Researcher: Which surface of the target does this binder cover? The target is a nitroreductase from Propionibacteriaceae, possibly one domain of it, and the binder is a nanobody.
Target sequence: MITMELIDVLRRRRMVRDFAELPLGDDQLAALADAGVRAPSAGYAQGVSLLTLTGGRVSRFWAATAGDHASVWLTGMRRAPALIMVWTSEDSYRRRYAEPDKGRDPGADWPVPWWWVDAGAVIENILLRAVDLGLGAGLFGLPAGAEQAVRAEFGVPADQQAVAAIAIGHRAAGERPRGSATRRDRRPDAVHVDRW
Starting nanobody sequence: QVQLVESGGGSVQAGGSLRLSCAASGSISNFAILAWFRQAPGKGREGVAVIDGGTYYADAVKGRFTISQDNAKNTLYLQMNSLKPEDTAMYYCAANSFFFFESPGLDEEDSAYWGQGTQVTVSS

Modeller: A patch that mixes greasy, aromatic residues with positive charge. Target Trp62, Thr65 and Trp73 come from helices, Leu139 and Phe140 from strands, and Pro143 from a loop; target Arg13, Arg17 and Arg178 supply the charge. The nanobody reaches it mainly through its third loop, CDR3. There, Phe98 to Phe101 meet the greasy part, while Glu102, Asp107, Glu109 and Asp110 pair with the arginines. Numbers simply count along each chain. Structures and effects alike are computed by a structural model: likely, but not verified by measurement. Each round starts from the parent sequence, the best so far, and its swaps are kept only if binding is predicted to improve.

Researcher: Take valine in place of Phe98 and threonine in place of Phe100, both in CDR3. Phe98 packs against target Trp62, Thr65, Ala66, Trp73, Phe140 and Pro143; Phe100 against target Met15, Arg17, Trp73, Met77, Gly138 and Leu139. True or false: this variant would outperform the parent sequence in binding the target?

Modeller: False; it is predicted to underperform by a wide margin. Neither new side chain is placed reliably enough to describe its contacts. The likely reason is the loss of two large aromatic surfaces, though the round cannot separate them.

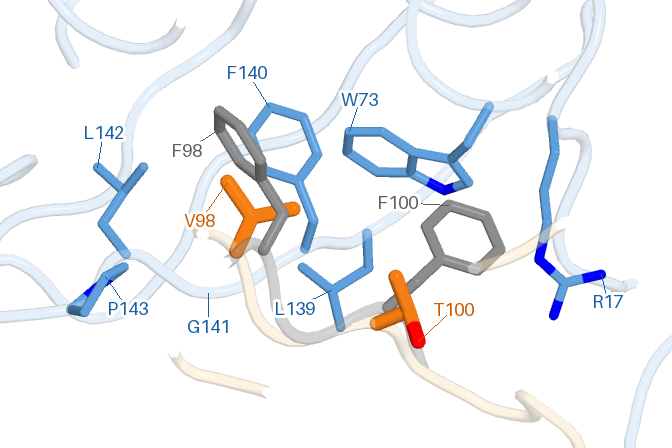
Valine in place of Phe98 and threonine in place of Phe100, near target Trp73, Leu139, Phe140 and Pro143; old side chains are gray, new ones orange and target residues blue. Each close-up shows one of several predicted models, with close polar atoms joined by dashes; the text goes by what most predictions agree on, which may be fewer bonds.

Researcher: Next, arginine in place of Asn30 in CDR1, plus tryptophan in place of Phe100 and asparagine in place of Tyr113 in CDR3. Asn30 touches target Ala144, Tyr113 lies against target His69, and Phe100 has the broad contacts just described. Is predicted binding lower or higher?

Modeller: Lower. Trp100 keeps only target Trp73, Arg30 merely grazes target Pro143 and Ala144, and Asn113 holds nothing steadily. Asp107 also loses its salt bridge with target Arg178. Asparagine's smaller, non-aromatic side chain probably costs the contact with target His69, but the blame cannot be divided.

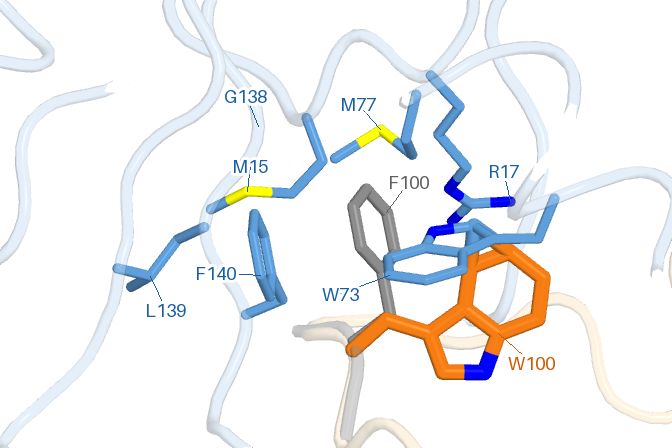
Tryptophan in place of Phe100, with target Met15, Arg17, Trp73 and Leu139.

Researcher: What about tryptophan in place of Phe100 again, now with glutamine in place of Pro104, a CDR3 residue resting on target Gly179? Does that make a better binder?

Modeller: No, a worse one, by the prediction. Trp100 keeps every contact Phe100 had, and Gln104 adds target Arg183. Yet the nanobody shifts: Asn30 leaves target Ala144, Ser97 leaves target Pro143, and Asp107 again loses target Arg178. That lost charge pairing may explain part of the result.

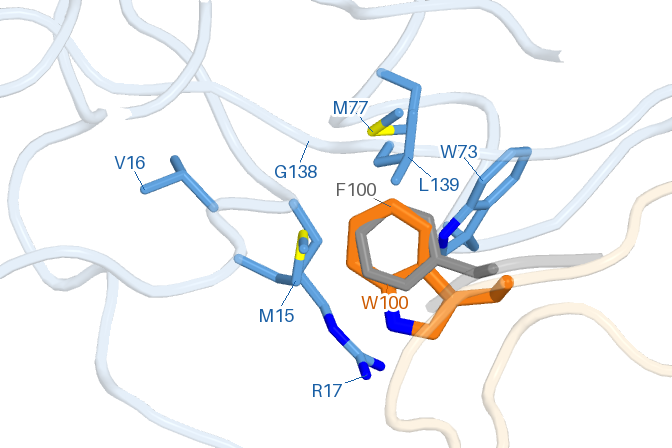
Tryptophan in place of Phe100, with target Met15, Arg17, Trp73 and Leu139.

Researcher: Now three CDR3 swaps: phenylalanine in place of Asn96, leucine in place of Phe99 and valine in place of Pro104. Asn96 scarcely meets target Trp73, Phe99 shares a backbone hydrogen bond with target Gly141, and Pro104 sits on target Gly179. Is the interaction likely to be reinforced?

Modeller: No, the prediction is that it is undermined. Leu99 keeps the backbone bond, Phe96 finds no steady partner, and Val104 moves to target Ser180. Asp107's salt bridge with target Arg178 disappears here too, a plausible contributor.

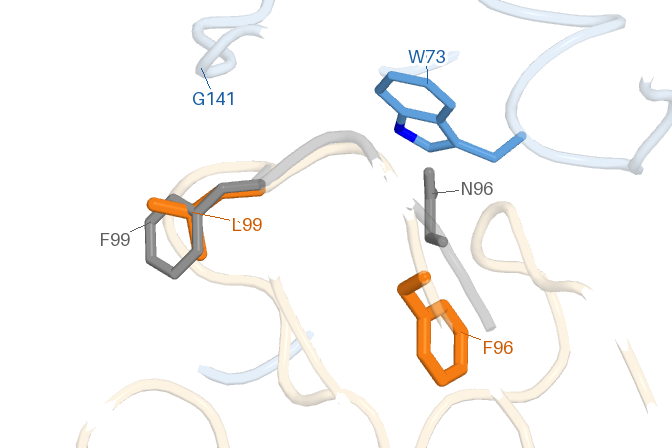
Leucine in place of Phe99 and phenylalanine in place of Asn96, with target Trp73 and Gly141.

Researcher: Consider threonine in place of Asn96 and aspartate in place of Glu109. Asn96 has that faint contact with target Trp73; Glu109 packs on target Val72, bonds with target Trp73 through the backbone and forms a salt bridge with target Arg178. Your verdict: a help, a hindrance or neither?

Modeller: A help, by the prediction, so both swaps join the parent sequence. Thr96 only brushes target His69. Asp109 gives up the salt bridge but bonds through its backbone with both target Val72 and Trp73. Phe98 gains target His69, while Phe100 loses target Met15, Arg17 and Met77. The shorter acid may suit this spot, but such mixed contacts don't settle it.

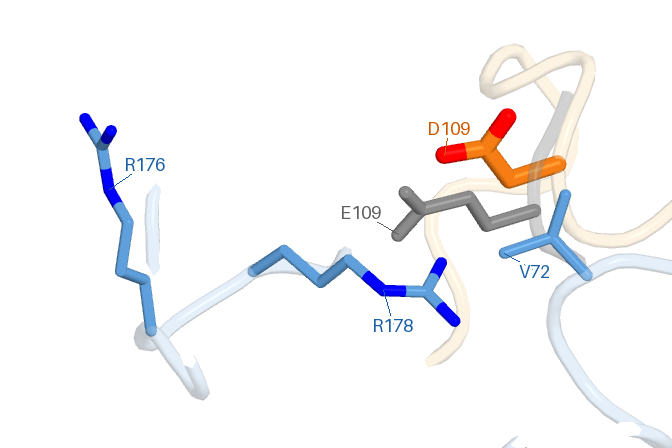
Aspartate in place of Glu109, with target Val72, Arg176 and Arg178.

Researcher: From that parent, glutamine in place of Tyr56 in CDR2, with lysine in place of Asp109 and leucine in place of Tyr113. Tyr56 touches nothing; Asp109 has the contacts just given. The side chain of Tyr113 now hydrogen-bonds to target Asp68 and to the backbone of target His69. True or false: binding changes very little?

Modeller: False; it is predicted to deteriorate greatly. Lys109 loses the backbone bond with target Trp73, and Leu113 only skims target His69. Leucine's side chain cannot hydrogen-bond, a likely part of the loss.

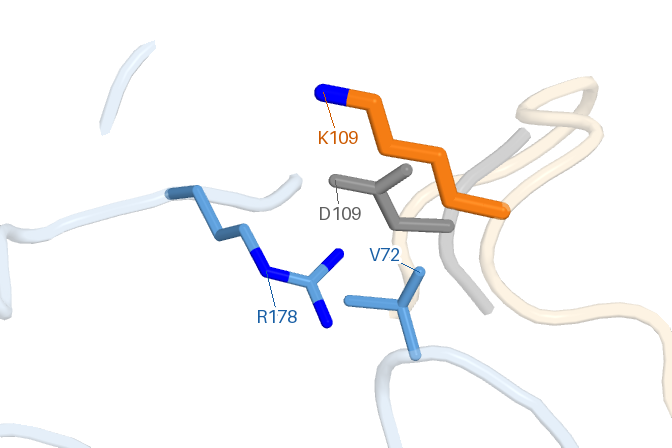
Lysine in place of Asp109, with target Val72 and Arg178.

Researcher: Try leucine in place of Tyr113 with methionine in place of Leu106, which lightly touches target Arg183. True or false: it would outperform the parent sequence?

Modeller: False; the prediction is far worse. Neither new residue holds the target steadily, and Phe98 trades target His69 for Leu74. Losing tyrosine's polar contacts again looks costly, though Leu113 has never been tested alone.

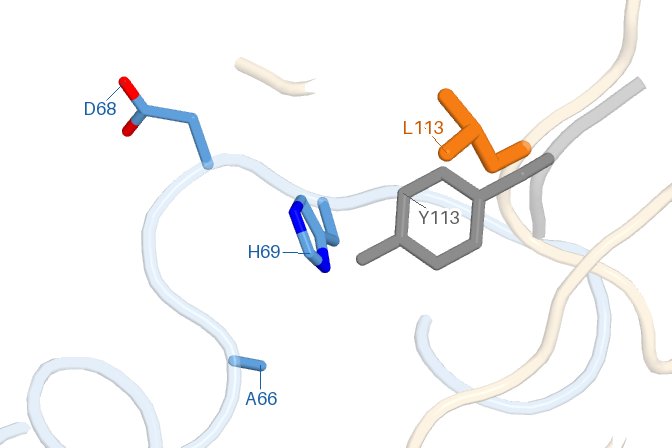
Leucine in place of Tyr113, with target Ala66, Asp68 and His69.

Researcher: Now tyrosine in place of Phe101, proline in place of Ser103 and asparagine in place of Asp107. Phe101 packs on target Met15, Leu139 and Phe140, and its backbone bonds to target Arg17. The backbone of Ser103 bonds to target Ser180, and Asp107 has its salt bridge with target Arg178. Is predicted binding lower or higher?

Modeller: Much lower. Tyr101 loses target Phe140 and Arg17, Pro103 keeps target Ser180, and Asn107 barely reaches target Arg178. Glu102 also drops its salt bridge with target Arg13. Asparagine carries no charge to pair with arginine, which may be one cause among several.

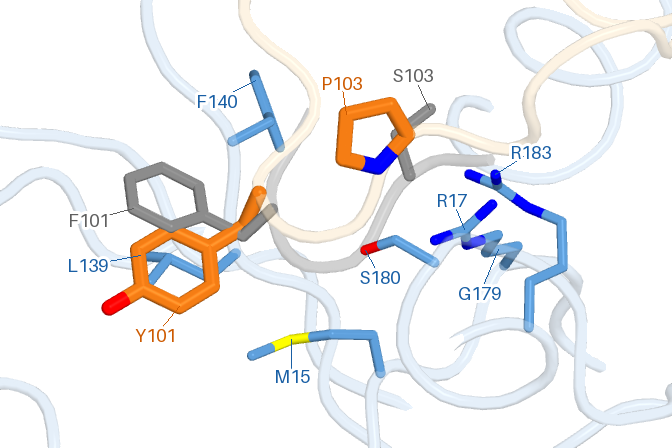
Tyrosine in place of Phe101 and proline in place of Ser103, with target Met15, Leu139, Phe140 and Ser180.

Researcher: Does tryptophan in place of Asp107, the partner of target Arg178, make a better binder when aspartate also replaces the non-contacting Tyr56?

Modeller: No, a far worse one, by the prediction. Trp107 has no steady contact. Glu108 picks up target Arg178, but Asp109 loses target Val72. Tryptophan, too, lacks the negative charge, a likely handicap here.

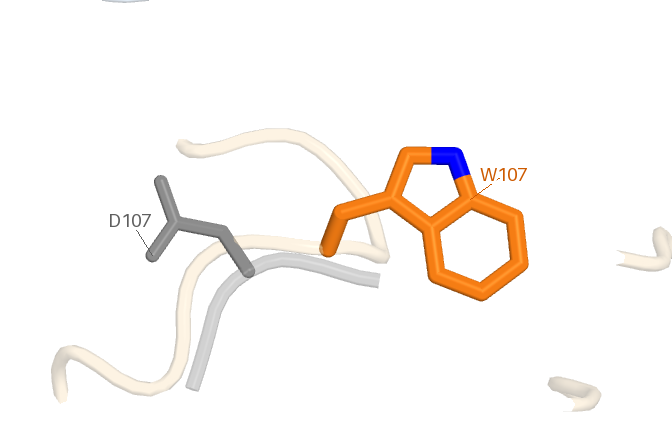
Tryptophan in place of Asp107, the old binder laid onto the new pose, with no target residue close enough to be drawn.

Researcher: Is the interaction reinforced by tryptophan in place of Thr96 and arginine in place of Leu106? The old residues have only faint contacts, with target His69 and Arg183.

Modeller: No, it is predicted to be severely undermined. Neither newcomer settles on the target, and the nanobody shifts, pulling Asn30 from target Ala144 and Ser97 from target Pro143. Tryptophan's bulk may be hard to fit at position 96.

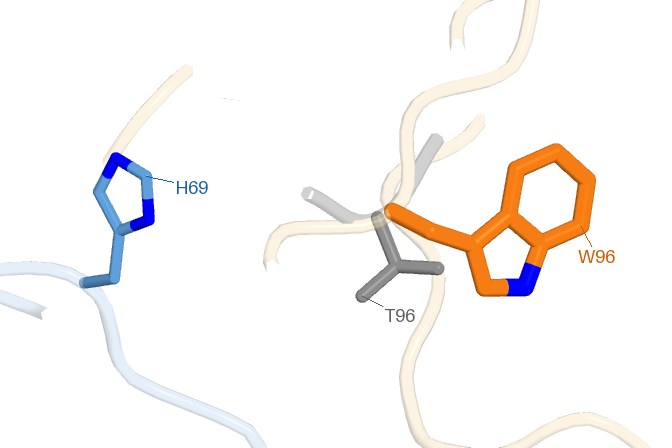
Tryptophan in place of Thr96, with target His69.

Researcher: Your verdict on lysine in place of Ser97, isoleucine in place of Phe100 and isoleucine in place of Pro104? Ser97 packs on target Pro143, Phe100 on target Trp73, and the backbone of Pro104 bonds to target Arg183.

Modeller: A help, by the prediction; all three swaps enter the parent sequence. Lys97 and Ile100 keep their partners, while Ile104 packs on target Gly179, Ser180 and Arg183. Thr96 gains a hydrogen bond to target His69. Ile104's added nonpolar contact may contribute, but no swap is isolated.

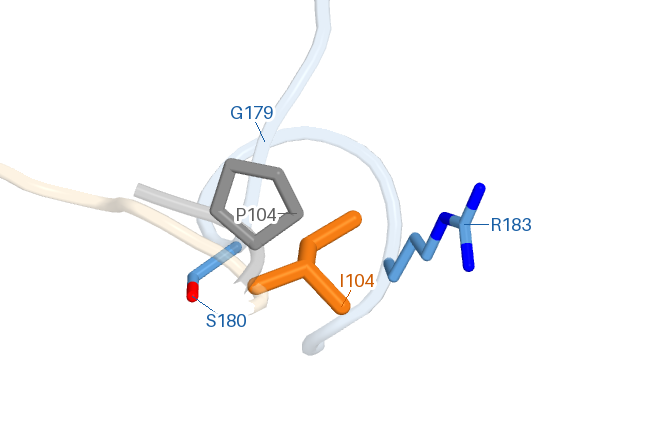
Isoleucine in place of Pro104, with target Gly179, Ser180 and Arg183.

Researcher: Next, tyrosine in place of Phe98, asparagine in place of Ser103 and glutamate in place of Asp110. Phe98 packs among target Trp62, Trp73, Phe140 and their neighbours, Ser103 bonds to target Ser180 through its backbone, and Asp110 has a salt bridge with target Arg178. True or false: binding changes very little?

Modeller: False; a large deterioration is predicted. Tyr98 keeps its contacts and even adds hydrogen bonds to target Thr65 and the backbone of target Ala66. Asn103 keeps its bond. Glu110 packs on target Val72 instead of pairing with Arg178, a possible cost, but the contacts don't explain so large a drop.

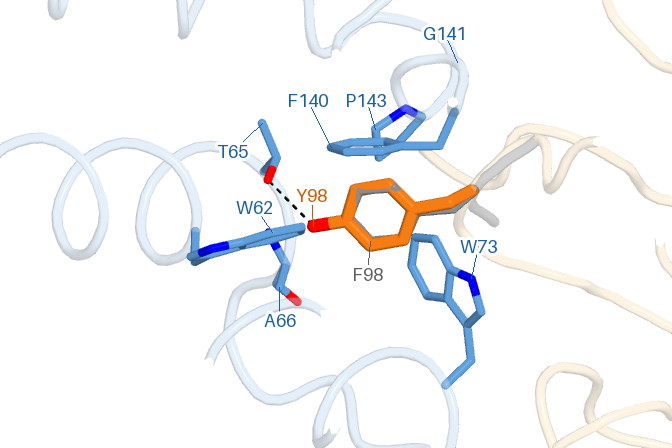
Tyrosine in place of Phe98, with target Trp62, Thr65, Ala66, Trp73 and Phe140.

Researcher: True or false: methionine in place of Phe98, with glycine in place of Ser103, would outperform the parent sequence? The old contacts are as before.

Modeller: False; it is predicted to fall far short. Met98 loses only target His69, while Gly103 merely brushes target Arg17 and Ser180. Methionine is greasy but not aromatic, which may matter beside so many target rings.

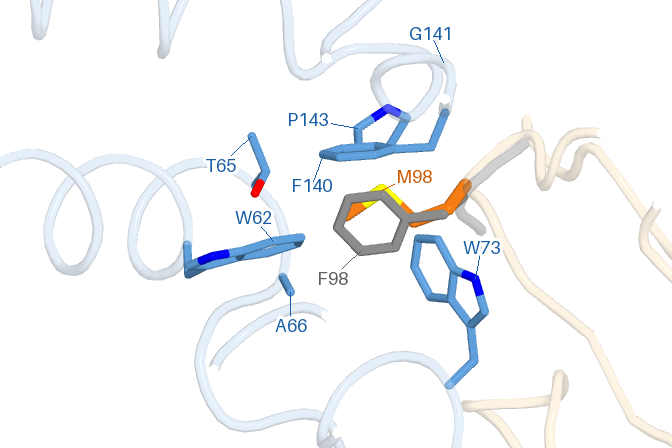
Methionine in place of Phe98, with target Trp62, Thr65, Trp73, Phe140 and Pro143.

Researcher: Now tyrosine in place of Phe99, tryptophan in place of Glu102 and phenylalanine in place of Asp109. Phe99 packs and backbone-bonds on target Gly141; Glu102 packs on target Met15 and bonds through its backbone to target Arg17 and Ser180; Asp109 bonds with target Val72 and Trp73. Is predicted binding lower or higher?

Modeller: Much lower. None of the three is positioned confidently, so new contacts cannot be read. Removing two acids from an arginine-rich surface is a plausible reason.

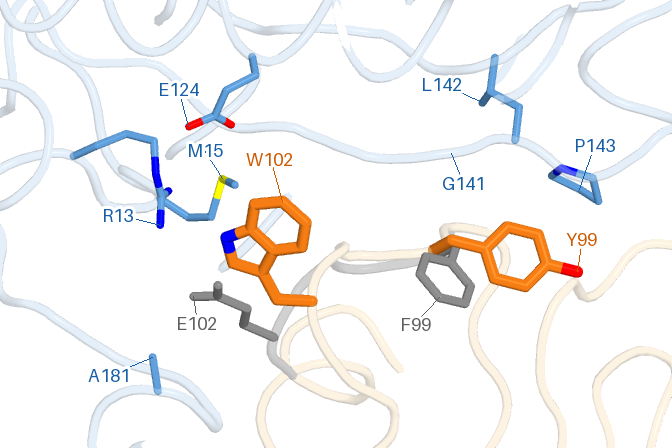
Tryptophan in place of Glu102 and tyrosine in place of Phe99, with target Arg13, Met15, Gly141 and Pro143.

Researcher: Does restoring two earlier residues, serine in place of Lys97 and phenylalanine in place of Ile100, make a better binder? Lys97 rests on target Pro143 and Ile100 on target Trp73.

Modeller: No, a worse one, by the prediction. Yet Ser97 adds a hydrogen bond to target His69, Phe100 adds target Arg17, and Asp109 and Asp110 form salt bridges with target Arg178 and Arg17. Phe99 does lose its packing on target Gly141, but the contacts leave the result largely unexplained.

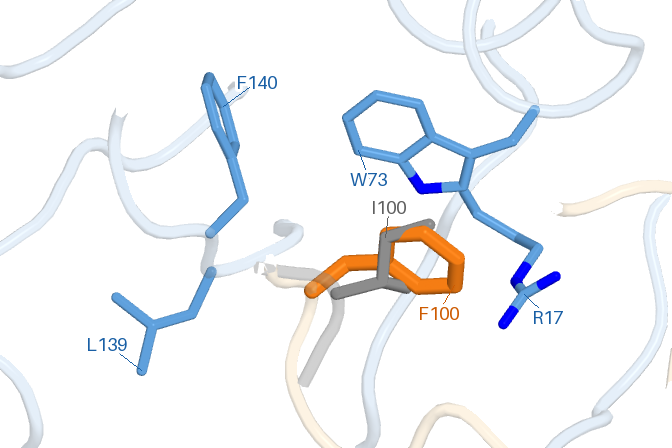
Phenylalanine in place of Ile100, with target Arg17, Trp73, Leu139 and Phe140.

Researcher: Is the interaction reinforced by glutamate in place of Asp107 and phenylalanine in place of Asp109? Asp107 pairs with target Arg178; Asp109 bonds with target Val72 and Trp73.

Modeller: No, it is predicted to be badly undermined. Glu107 forms salt bridges with both target Arg17 and Arg178, but Phe109 has no steady contact. A bulky, uncharged ring seems a poor replacement for the acid at 109.

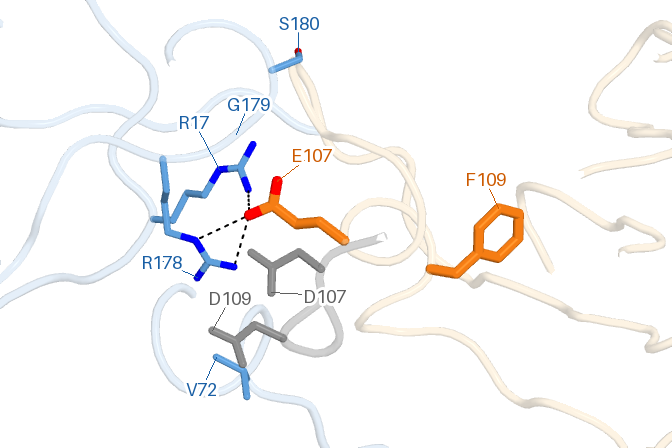
Glutamate in place of Asp107 and phenylalanine in place of Asp109, with target Arg17, Val72 and Arg178.

Researcher: Your verdict on leucine in place of Lys97, isoleucine in place of Phe101 and aspartate in place of Ser103? Lys97 packs on target Pro143, Phe101 on target Met15, Leu139 and Phe140, and Ser103 bonds to target Ser180.

Modeller: A hindrance, and a large one, by the prediction. Leu97 adds target Ala66 and His69, and Asp103 gains a salt bridge with target Arg17 but loses target Ser180. Ile101 no longer packs on target Phe140, perhaps because it lacks an aromatic ring.

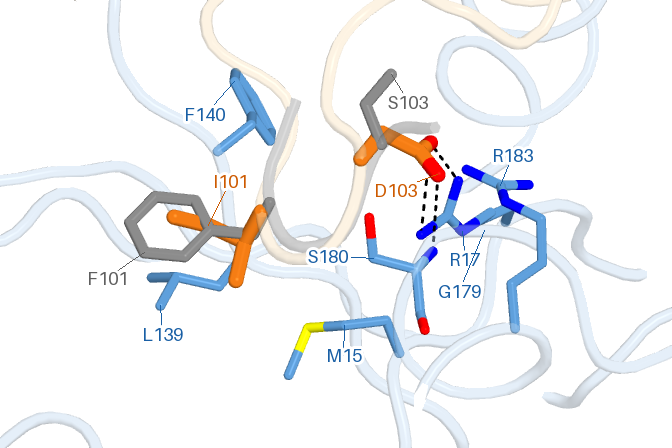
Isoleucine in place of Phe101 and aspartate in place of Ser103, with target Met15, Arg17, Phe140 and Ser180.

Researcher: That closes the series. Which sequence stands best?

Modeller: The parent sequence carrying Thr96, Lys97, Ile100, Ile104 and Asp109. It is predicted to bind far better than the starting nanobody.
Final sequence: QVQLVESGGGSVQAGGSLRLSCAASGSISNFAILAWFRQAPGKGREGVAVIDGGTYYADAVKGRFTISQDNAKNTLYLQMNSLKPEDTAMYYCAATKFFIFESIGLDEDDSAYWGQGTQVTVSS

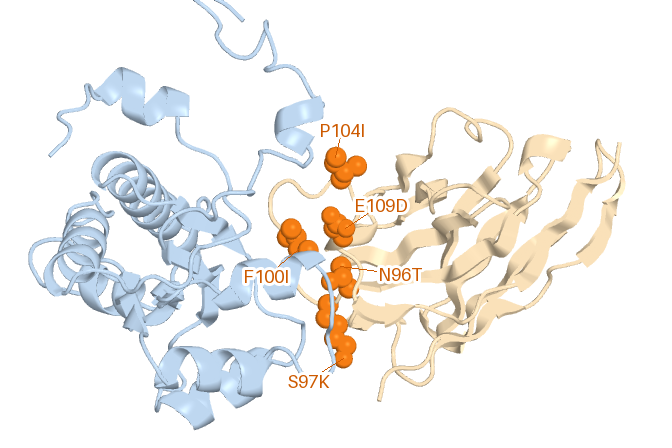
The whole final complex, target pale blue and binder pale orange, with the side chains that differ from the start as orange spheres.

Researcher: So what does this target want from a binder?

Modeller: The predictions favor an aromatic, nonpolar core in CDR3: phenylalanine at 98 against target Trp62, Trp73 and Phe140, and at 101 against target Met15, Leu139 and Phe140. Every replacement tried there falls in a losing round, always beside other swaps. They also favor acids facing the target's arginines: aspartate at 107 and 110 for target Arg178, and at 109, where lysine and phenylalanine fare badly. Tyrosine at 113 suits target Asp68 and His69 through its polar contacts. Small, polar threonine is favored at 96 over bulky rings, and isoleucine at 104 over glutamine or valine. Lys97 and Ile100 look useful together, but their separate shares are unknown. Keep Ser103, since all four alternatives sit in losing rounds. Above all, avoid trading away the core rings or the acids, and don't trust added contacts alone: several rounds gain them and are still predicted to bind worse.